Target, a cupin domain-containing (S)-ureidoglycine aminohydrolase protein from Aliiroseovarius: MIPHVVDLSKTSDAKTSRRLADIPNCVVEGDPHQDIWVHSTSPDGKLTVGVWTSTPGKWHAFAGKEEYCYIVSGRCALIHEDGTRQEFTAGGSFFIPDGFKGFWEVIETTTKHFVIRDTKP

Starting binder, a nanobody (VHH): QVQLQESGGGLVQPGGSLRLSCAASGSLFNIFYMGWYRQAPGKQRELVAAIFDDGSTYYADSVKGRFTISRDNAKNTVYLQMNSLKPEDTAVYYCTADNDVTGKTYWGQGTQVTVSS

Backbone model:
Amino acid sequence: MIPHVVDLSKTSDAKTSRRLADIPNCVVEGDPHQDIWVHSTSPDGKLTVGVWTSTPGKWHAFAGKEEYCYIVSGRCALIHEDGTRQEFTAGGSFFIPDGFKGFWEVIETTTKHFVIRDTKP
Amino acid sequence: QVQLQESGGGLVQPGGSLRLSCAASGSLFNIFYMGWYRQAPGKQRELVAAIFDDGSTYYADSVKGRFTISRDNAKNTVYLQMNSLKPEDTAVYYCTADNDVTGKTYWGQGTQVTVSS
């Protein structure tokens, strides 16, 4: 089957909602709630493309992946374990390399487009 | 798609021990922790233990010091060692796996643990 171009600006049927407080040892501050729309997954399951929203909060960033993010709206930060802080707002884009250790913080409810590759063996 | 198969449940006397196993198969990418929930009749499910990719663990207060979660990565299998069992530990125990990218939680079929004198 020939794949079609995936448009991230359109709504996807594959939505999951989660409350990060339900994940043990995850949330540092606030009560962030997230919606996640998966628009594409590679056949081997290692690459996921989609759209994500989060309400304000701070949590331990998940490991074992590389991530490209484009911020559609809101305000967020990536905080390194040494305390170095990088903030992003609408129109901003960034790449989180494998091995990053630190925190996500959402200051104002944020929507992003993401591409995530699982880097675990 | 992740498939989870529990085993090791059964009937045990108070103070006894059981070891639950959960074998995972399928696409395990983005699974950042696996854990055990339990549900007693008429109660809501509760998370009792979890083990993360970095080896860190979580335990509910009700089981701390009595239950130990561990993982054998070669077998893609998670274990729950349950010691000093009490009647209030009686429940169906469910293995879970959580995907950090999609937010999905996968569930096994459950295994019954009954602690009675």

The site spans the target's strand residues T16, R18, I36, V38, T48, K65, F114, I116 and D118, helical D22, and loop residues I23–N25, D44–K46, F62, K120 and P121. Initially, the binder's CDR1 lies against D44–K46, D118, I23, P24 and F62. CDR2 reaches P24 and K120, framework L47 also meets P24, and CDR3 contacts R18, V38, T48, F62, K65 and I116. Numbering is sequential along each chain, not by an antibody scheme.

All structures and outcomes here are computed, not measured. Each mutant is made from the running best and compared with it.

## Mutant 1: T102M

Q: After T102M, does predicted binding go down?

A: Yes, sharply. The binder's T102, in CDR3, rests against the target's V38. Methionine keeps that contact and adds a backbone hydrogen bond to the target's T16, while binder D98 gains a salt bridge with target R18. These gains do not explain the decline, but the longer side chain may force the loop to shift. The starting design remains the running best.

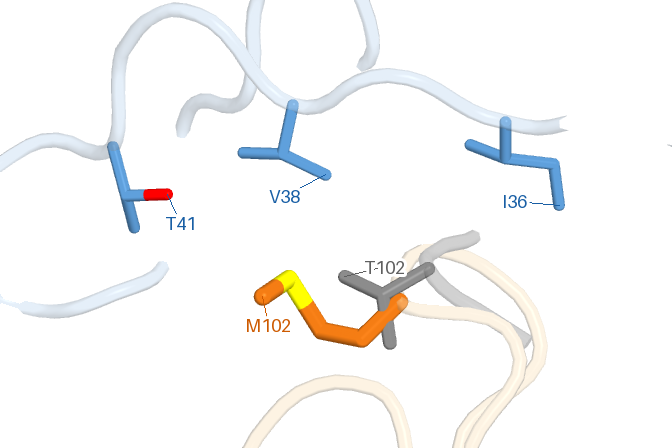
T102M near target I36, V38 and T41, with the old side chain gray, the new one orange and target residues blue. Only one of the repeated predictions is pictured each time, with dashes for its possible hydrogen bonds; only those that persist from model to model count as bonds in the text.

## Mutant 2: T102S

Q: Is T102S a neutral change for binding?

A: Yes, it is predicted to be about neutral. Serine lacks threonine's methyl group and only grazes the target's T16, I36 and V38. Close contact with V38 therefore seems to matter less than keeping this side chain small. T102 is retained.

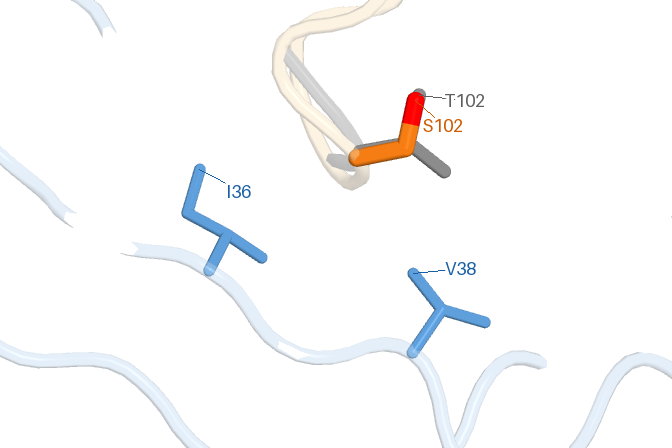
T102S near target I36 and V38.

## Mutant 3: G103T

Q: How does G103T affect recognition of the target?

A: Predicted recognition suffers badly. G103, in CDR3, skims the target's T16, R18 and I36. Threonine hydrogen-bonds to T16 and leans on R18, and binder D53 and Y58 pick up target A63 and N25. However, binder V101 and T102 lose their hydrophobic contacts with target I116 and V38, suggesting that a side chain here displaces the loop. Glycine stays.

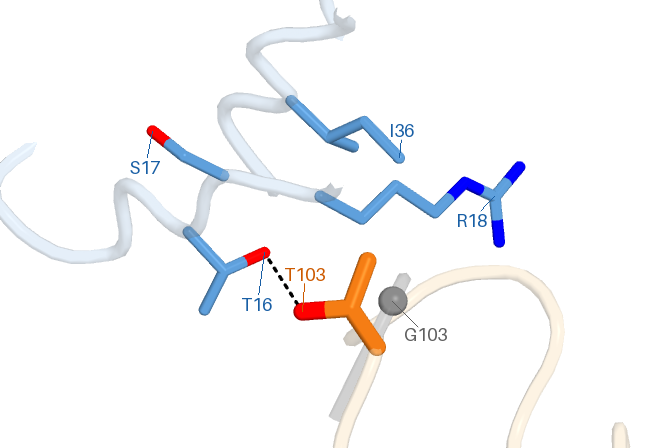
G103T beside target T16, S17, R18 and I36.

## Mutant 4: F29R/D100S

Q: What happens to binding when F29R/D100S is introduced?

A: Predicted binding increases. In CDR1, F29 lies against the target's D44, G45, K46 and D118, a highly charged setting for a phenyl ring. Arginine keeps the last three contacts, forms a salt bridge with D118 and hydrogen-bonds to the backbone of D44 and K120, although it sits near the like-charged K46.

In CDR3, S100 preserves aspartate's backbone hydrogen bond to target R18 and its contact with F62, but gives up the salt bridge with K65. Binder N30 also loses its backbone bond to target D118, and binder D53 its contact and salt bridge with target K120. Arginine's polar bonds may outweigh these losses, but neither substitution is tested alone. Both enter the running best.

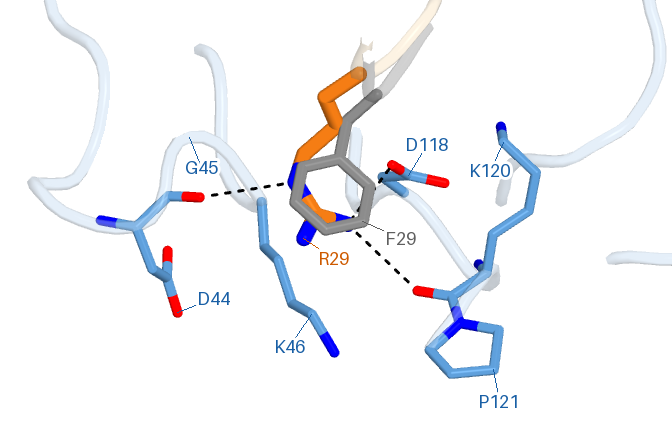
F29R among target D44, G45, K46, D118, K120 and P121.

## Mutant 5: R29S/D98H

Q: Would R29S/D98H help or hurt the interaction?

A: Neither, according to the prediction. Serine gives up arginine's salt bridge and hydrogen bonds, touching only the target's G45. In CDR3, D98 has no stable target contact, whereas histidine hydrogen-bonds to target R18 and meets I23. Binder N30 regains its contact and backbone bond with target D118, and binder K104 settles against target T16. Gains may offset losses, or R29 may matter less than its bonds suggest. Neither substitution is kept.

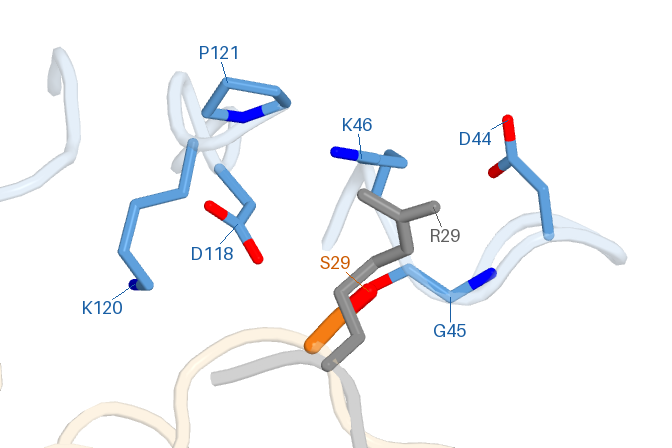
R29S among target D44, G45, K46, D118, K120 and P121.

## Mutant 6: F52Y

Q: Should F52Y be expected to boost binding?

A: No, expect a decline. The ring of F52, in CDR2, lies against the target's P24, a natural partner for an aromatic side chain. Tyrosine trades that contact for a hydrogen bond to the proline's backbone, which apparently does not make up for the lost nonpolar fit. F52 stays.

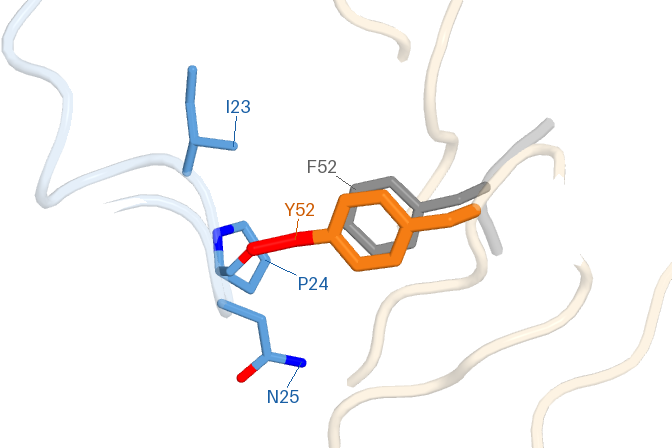
F52Y beside target I23, P24 and N25.

## Mutant 7: Y33F/F52P

Q: Does Y33F/F52P lower predicted binding?

A: Yes, it goes down. In CDR1, phenylalanine keeps the contacts that Y33 makes with the target's I23 and P24. Proline at binder position 52, however, loses P24 and finds no lasting partner. That loss is the likelier cause, though the two effects cannot be separated. The running best is unchanged.

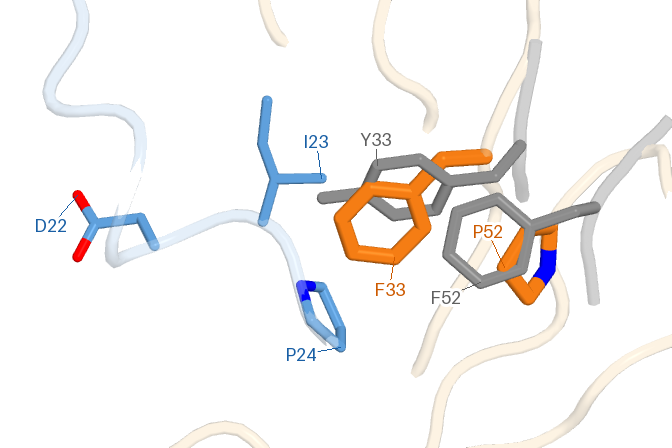
Y33F/F52P near target D22, I23 and P24.

## Mutant 8: Y58W

Q: Is Y58W neutral as far as binding goes?

A: No, it is predicted to be beneficial. Both tyrosine and tryptophan at this CDR2 position sit against the target's P24. No new partner appears, so the larger indole ring may simply cover the proline better. Y58W joins F29R/D100S in the running best.

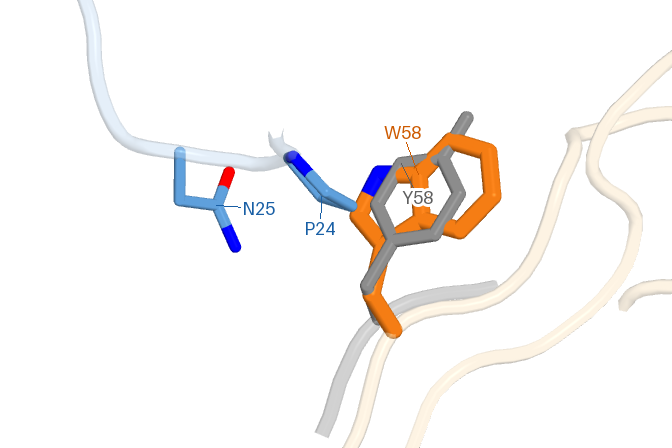
Y58W beside target P24 and N25.

## Mutant 9: W58T

Q: What does W58T do to recognition of the target?

A: Modelled recognition weakens. Threonine leaves the target's P24 and instead touches and hydrogen-bonds to N25. As with F52Y, a polar bond seems a poor replacement for a ring against this proline. W58 is retained.

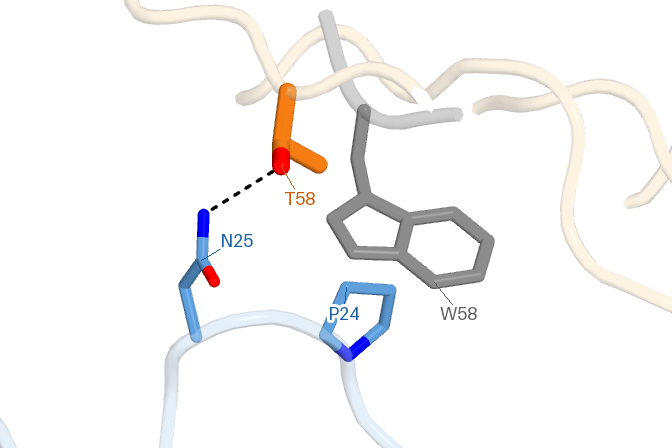
W58T beside target P24 and N25.

## Mutant 10: N99Q

Q: If N99Q is introduced, what happens to binding?

A: Computed binding decreases. N99, in CDR3, makes only glancing contact with the target's R18. With glutamine, the backbone here hydrogen-bonds to R18, and binder N30 gains a backbone bond to target D118. These contacts do not account for the decline; asparagine may instead help shape the loop. N99 stays.

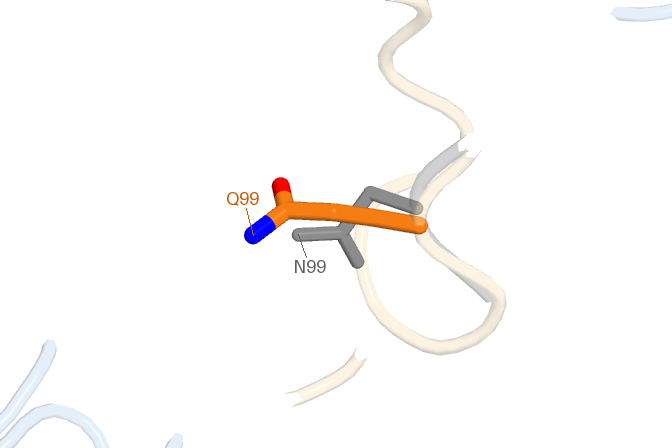
N99Q, with no target residue close enough to be drawn.

## Mutant 11: G103N

Q: Does G103N help or hurt the interaction with the target?

A: It is predicted to hurt a great deal. Where glycine merely brushes the target's T16, R18 and I36, asparagine presses against all three, hydrogen-bonds to T16 and R18, and adds a backbone bond to R18. Binder N30 and T102 also gain backbone bonds, to target D118 and T16 respectively. Together with G103T, this suggests that the loop needs glycine's small size or backbone freedom more than extra bonds. G103 is retained.

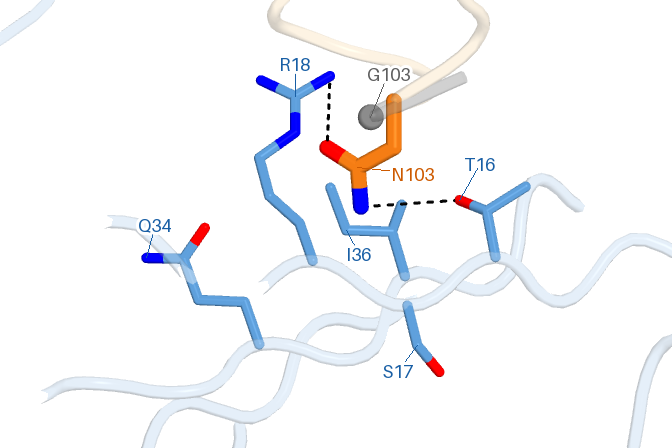
G103N near target T16, S17, R18, Q34 and I36.

## Mutant 12: N99A

Q: Is N99A likely to boost binding?

A: No, a large decline is predicted. As with glutamine, light contact with the target's R18 gives way to a backbone hydrogen bond, and binder N30 bonds to target D118. The contacts again offer no explanation. Since both a longer and a shorter side chain do worse, asparagine's particular geometry may support CDR3, and it stays.

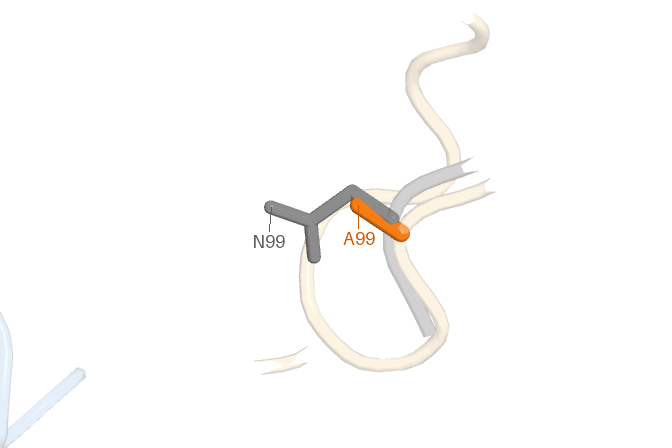
N99A, with no target residue near enough to be shown.

## Mutant 13: K104R

Q: Does predicted binding drop after K104R?

A: No, it stays about level. Lysine and arginine at this CDR3 position both just reach the target's T16. Swapping one long, positive side chain for another at the rim of the interface seems to change little. The running best keeps K104.

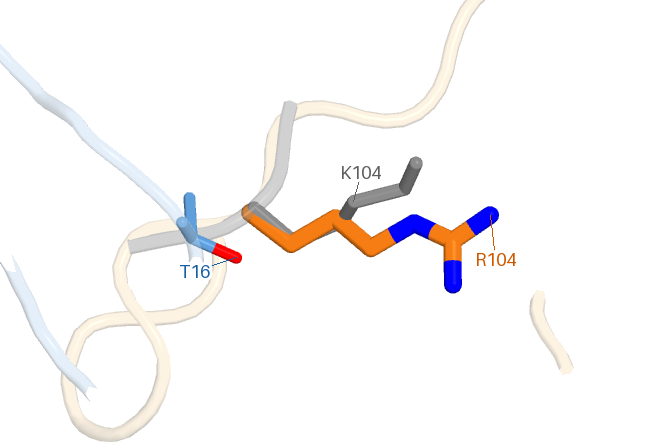
K104R near target T16.

## Mutant 14: F52Y

Q: With W58 now in the binder, is F52Y a neutral change?

A: No, it is predicted to be detrimental again. Tyrosine once more exchanges phenylalanine's close fit against the target's P24 for a hydrogen bond to its backbone. Seeing this with either Y58 or W58 strengthens the inference that position 52 suits a nonpolar ring. F52 remains.

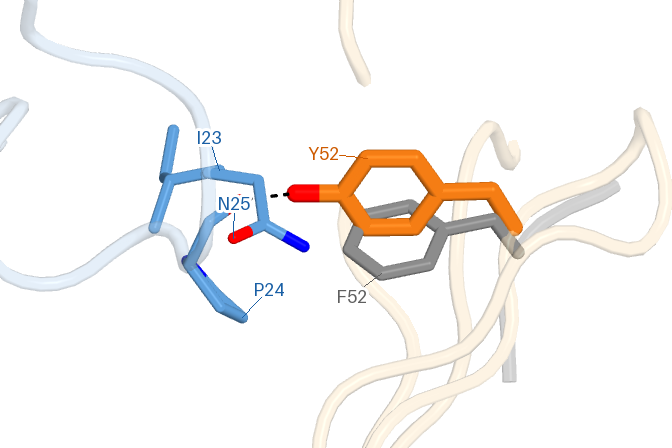
F52Y near target I23, P24 and N25.

## Mutant 15: N30R

Q: What effect does N30R have on how well the binder recognises the target?

A: Predicted recognition suffers. N30, in CDR1, lightly touches the target's G45, T48 and D118. Arginine lies against D118 and forms a salt bridge with it, but the binder's neighbouring R29 loses its hydrogen bond to the backbone of target D44. Two adjacent arginines may crowd or repel each other around one aspartate. N30 stays.

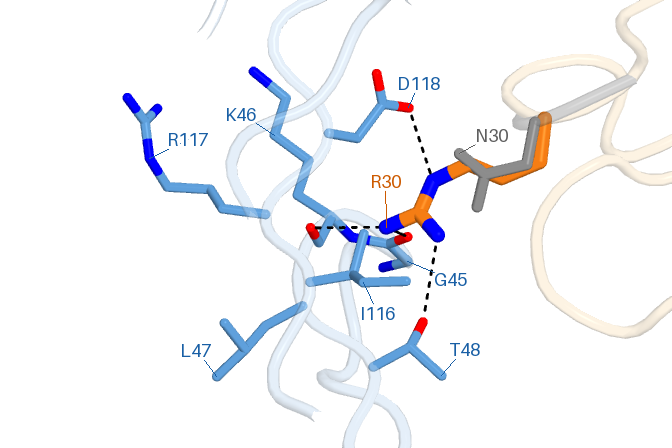
N30R near target G45, K46, T48, I116 and D118.

## Mutant 16: T102E

Q: What happens to binding with T102E?

A: Predicted binding falls. Glutamate loses threonine's contact with the target's V38. As with methionine, a backbone hydrogen bond to target T16 appears, along with a salt bridge between binder D98 and target R18. Serine also loosens the V38 contact, without penalty, so the likelier problem is length, perhaps compounded by charge beside a hydrophobic surface. T102 is kept.

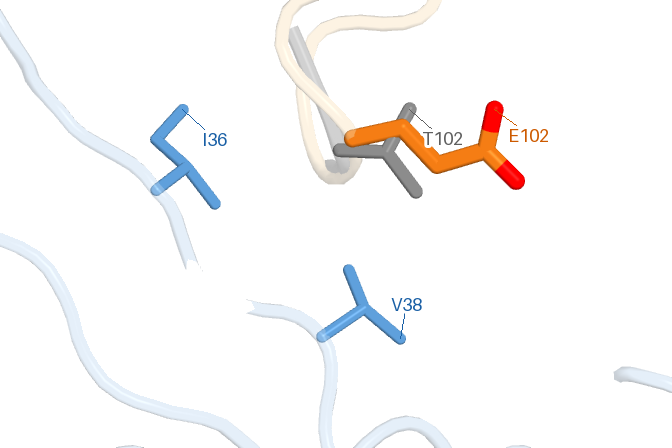
T102E near target I36 and V38.

## Mutant 17: F32L

Q: Would F32L help or hurt the interaction?

A: It helps, in the prediction. At this CDR1 position, leucine touches the same target residues as phenylalanine, I23 and F62. The unchanged partners do not reveal why, but a smaller, more flexible hydrophobic side chain may fit between them more comfortably. F32L is carried into the running best.

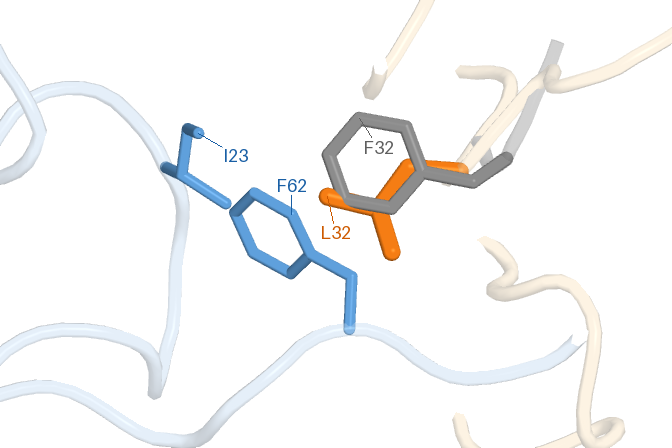
F32L beside target I23 and F62.

## The final design

The best design overall carries F29R/F32L/Y58W/D100S. It is predicted to bind far better than the starting nanobody, and its interface is modelled with confidence.

Final sequence: QVQLQESGGGLVQPGGSLRLSCAASGSLRNILYMGWYRQAPGKQRELVAAIFDDGSTWYADSVKGRFTISRDNAKNTVYLQMNSLKPEDTAVYYCTADNSVTGKTYWGQGTQVTVSS

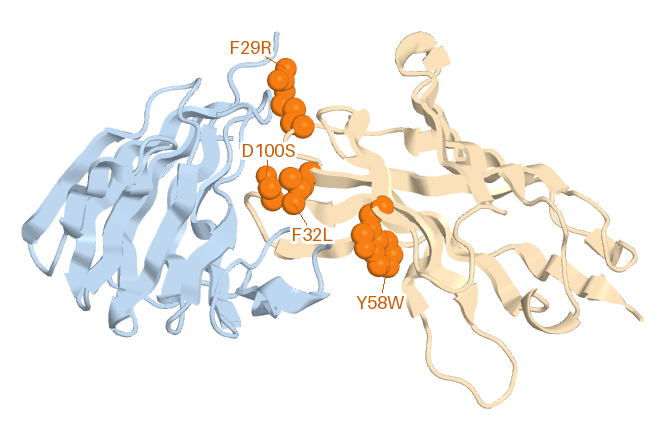
The final complex, with the target pale blue, the binder pale orange and side chains that differ from the start as orange spheres.

## What this target wants from a binder

The predictions favor nonpolar cover for the target's I23, P24 and F62. The binder's Y33, L47, F52 and W58 surround P24, with phenylalanine preferred at 52 and tryptophan at 58. Against I23 and F62, leucine does better than phenylalanine at binder position 32.

The binder's R29 pairs with target D118 and bonds to the backbone of D44, K120 and P121, while binder S100 touches target F62 and makes a backbone bond to R18. These two are favored as a pair, and R29S/D98H does about as well.

In CDR3, binder V101 meets target T48 and I116, and binder T102 meets target V38. The predictions favor a small residue at 102, either threonine or serine, with asparagine at 99 and glycine at 103. Position 104 accepts lysine or arginine.

They argue against long side chains at 102, replacing N99 or G103, adding a second arginine at 30, and trading ring contacts with the target's P24 for hydrogen bonds. At this site, extra polar bonds often accompany weaker predicted binding, so nonpolar fit and loop shape appear to be the better guides.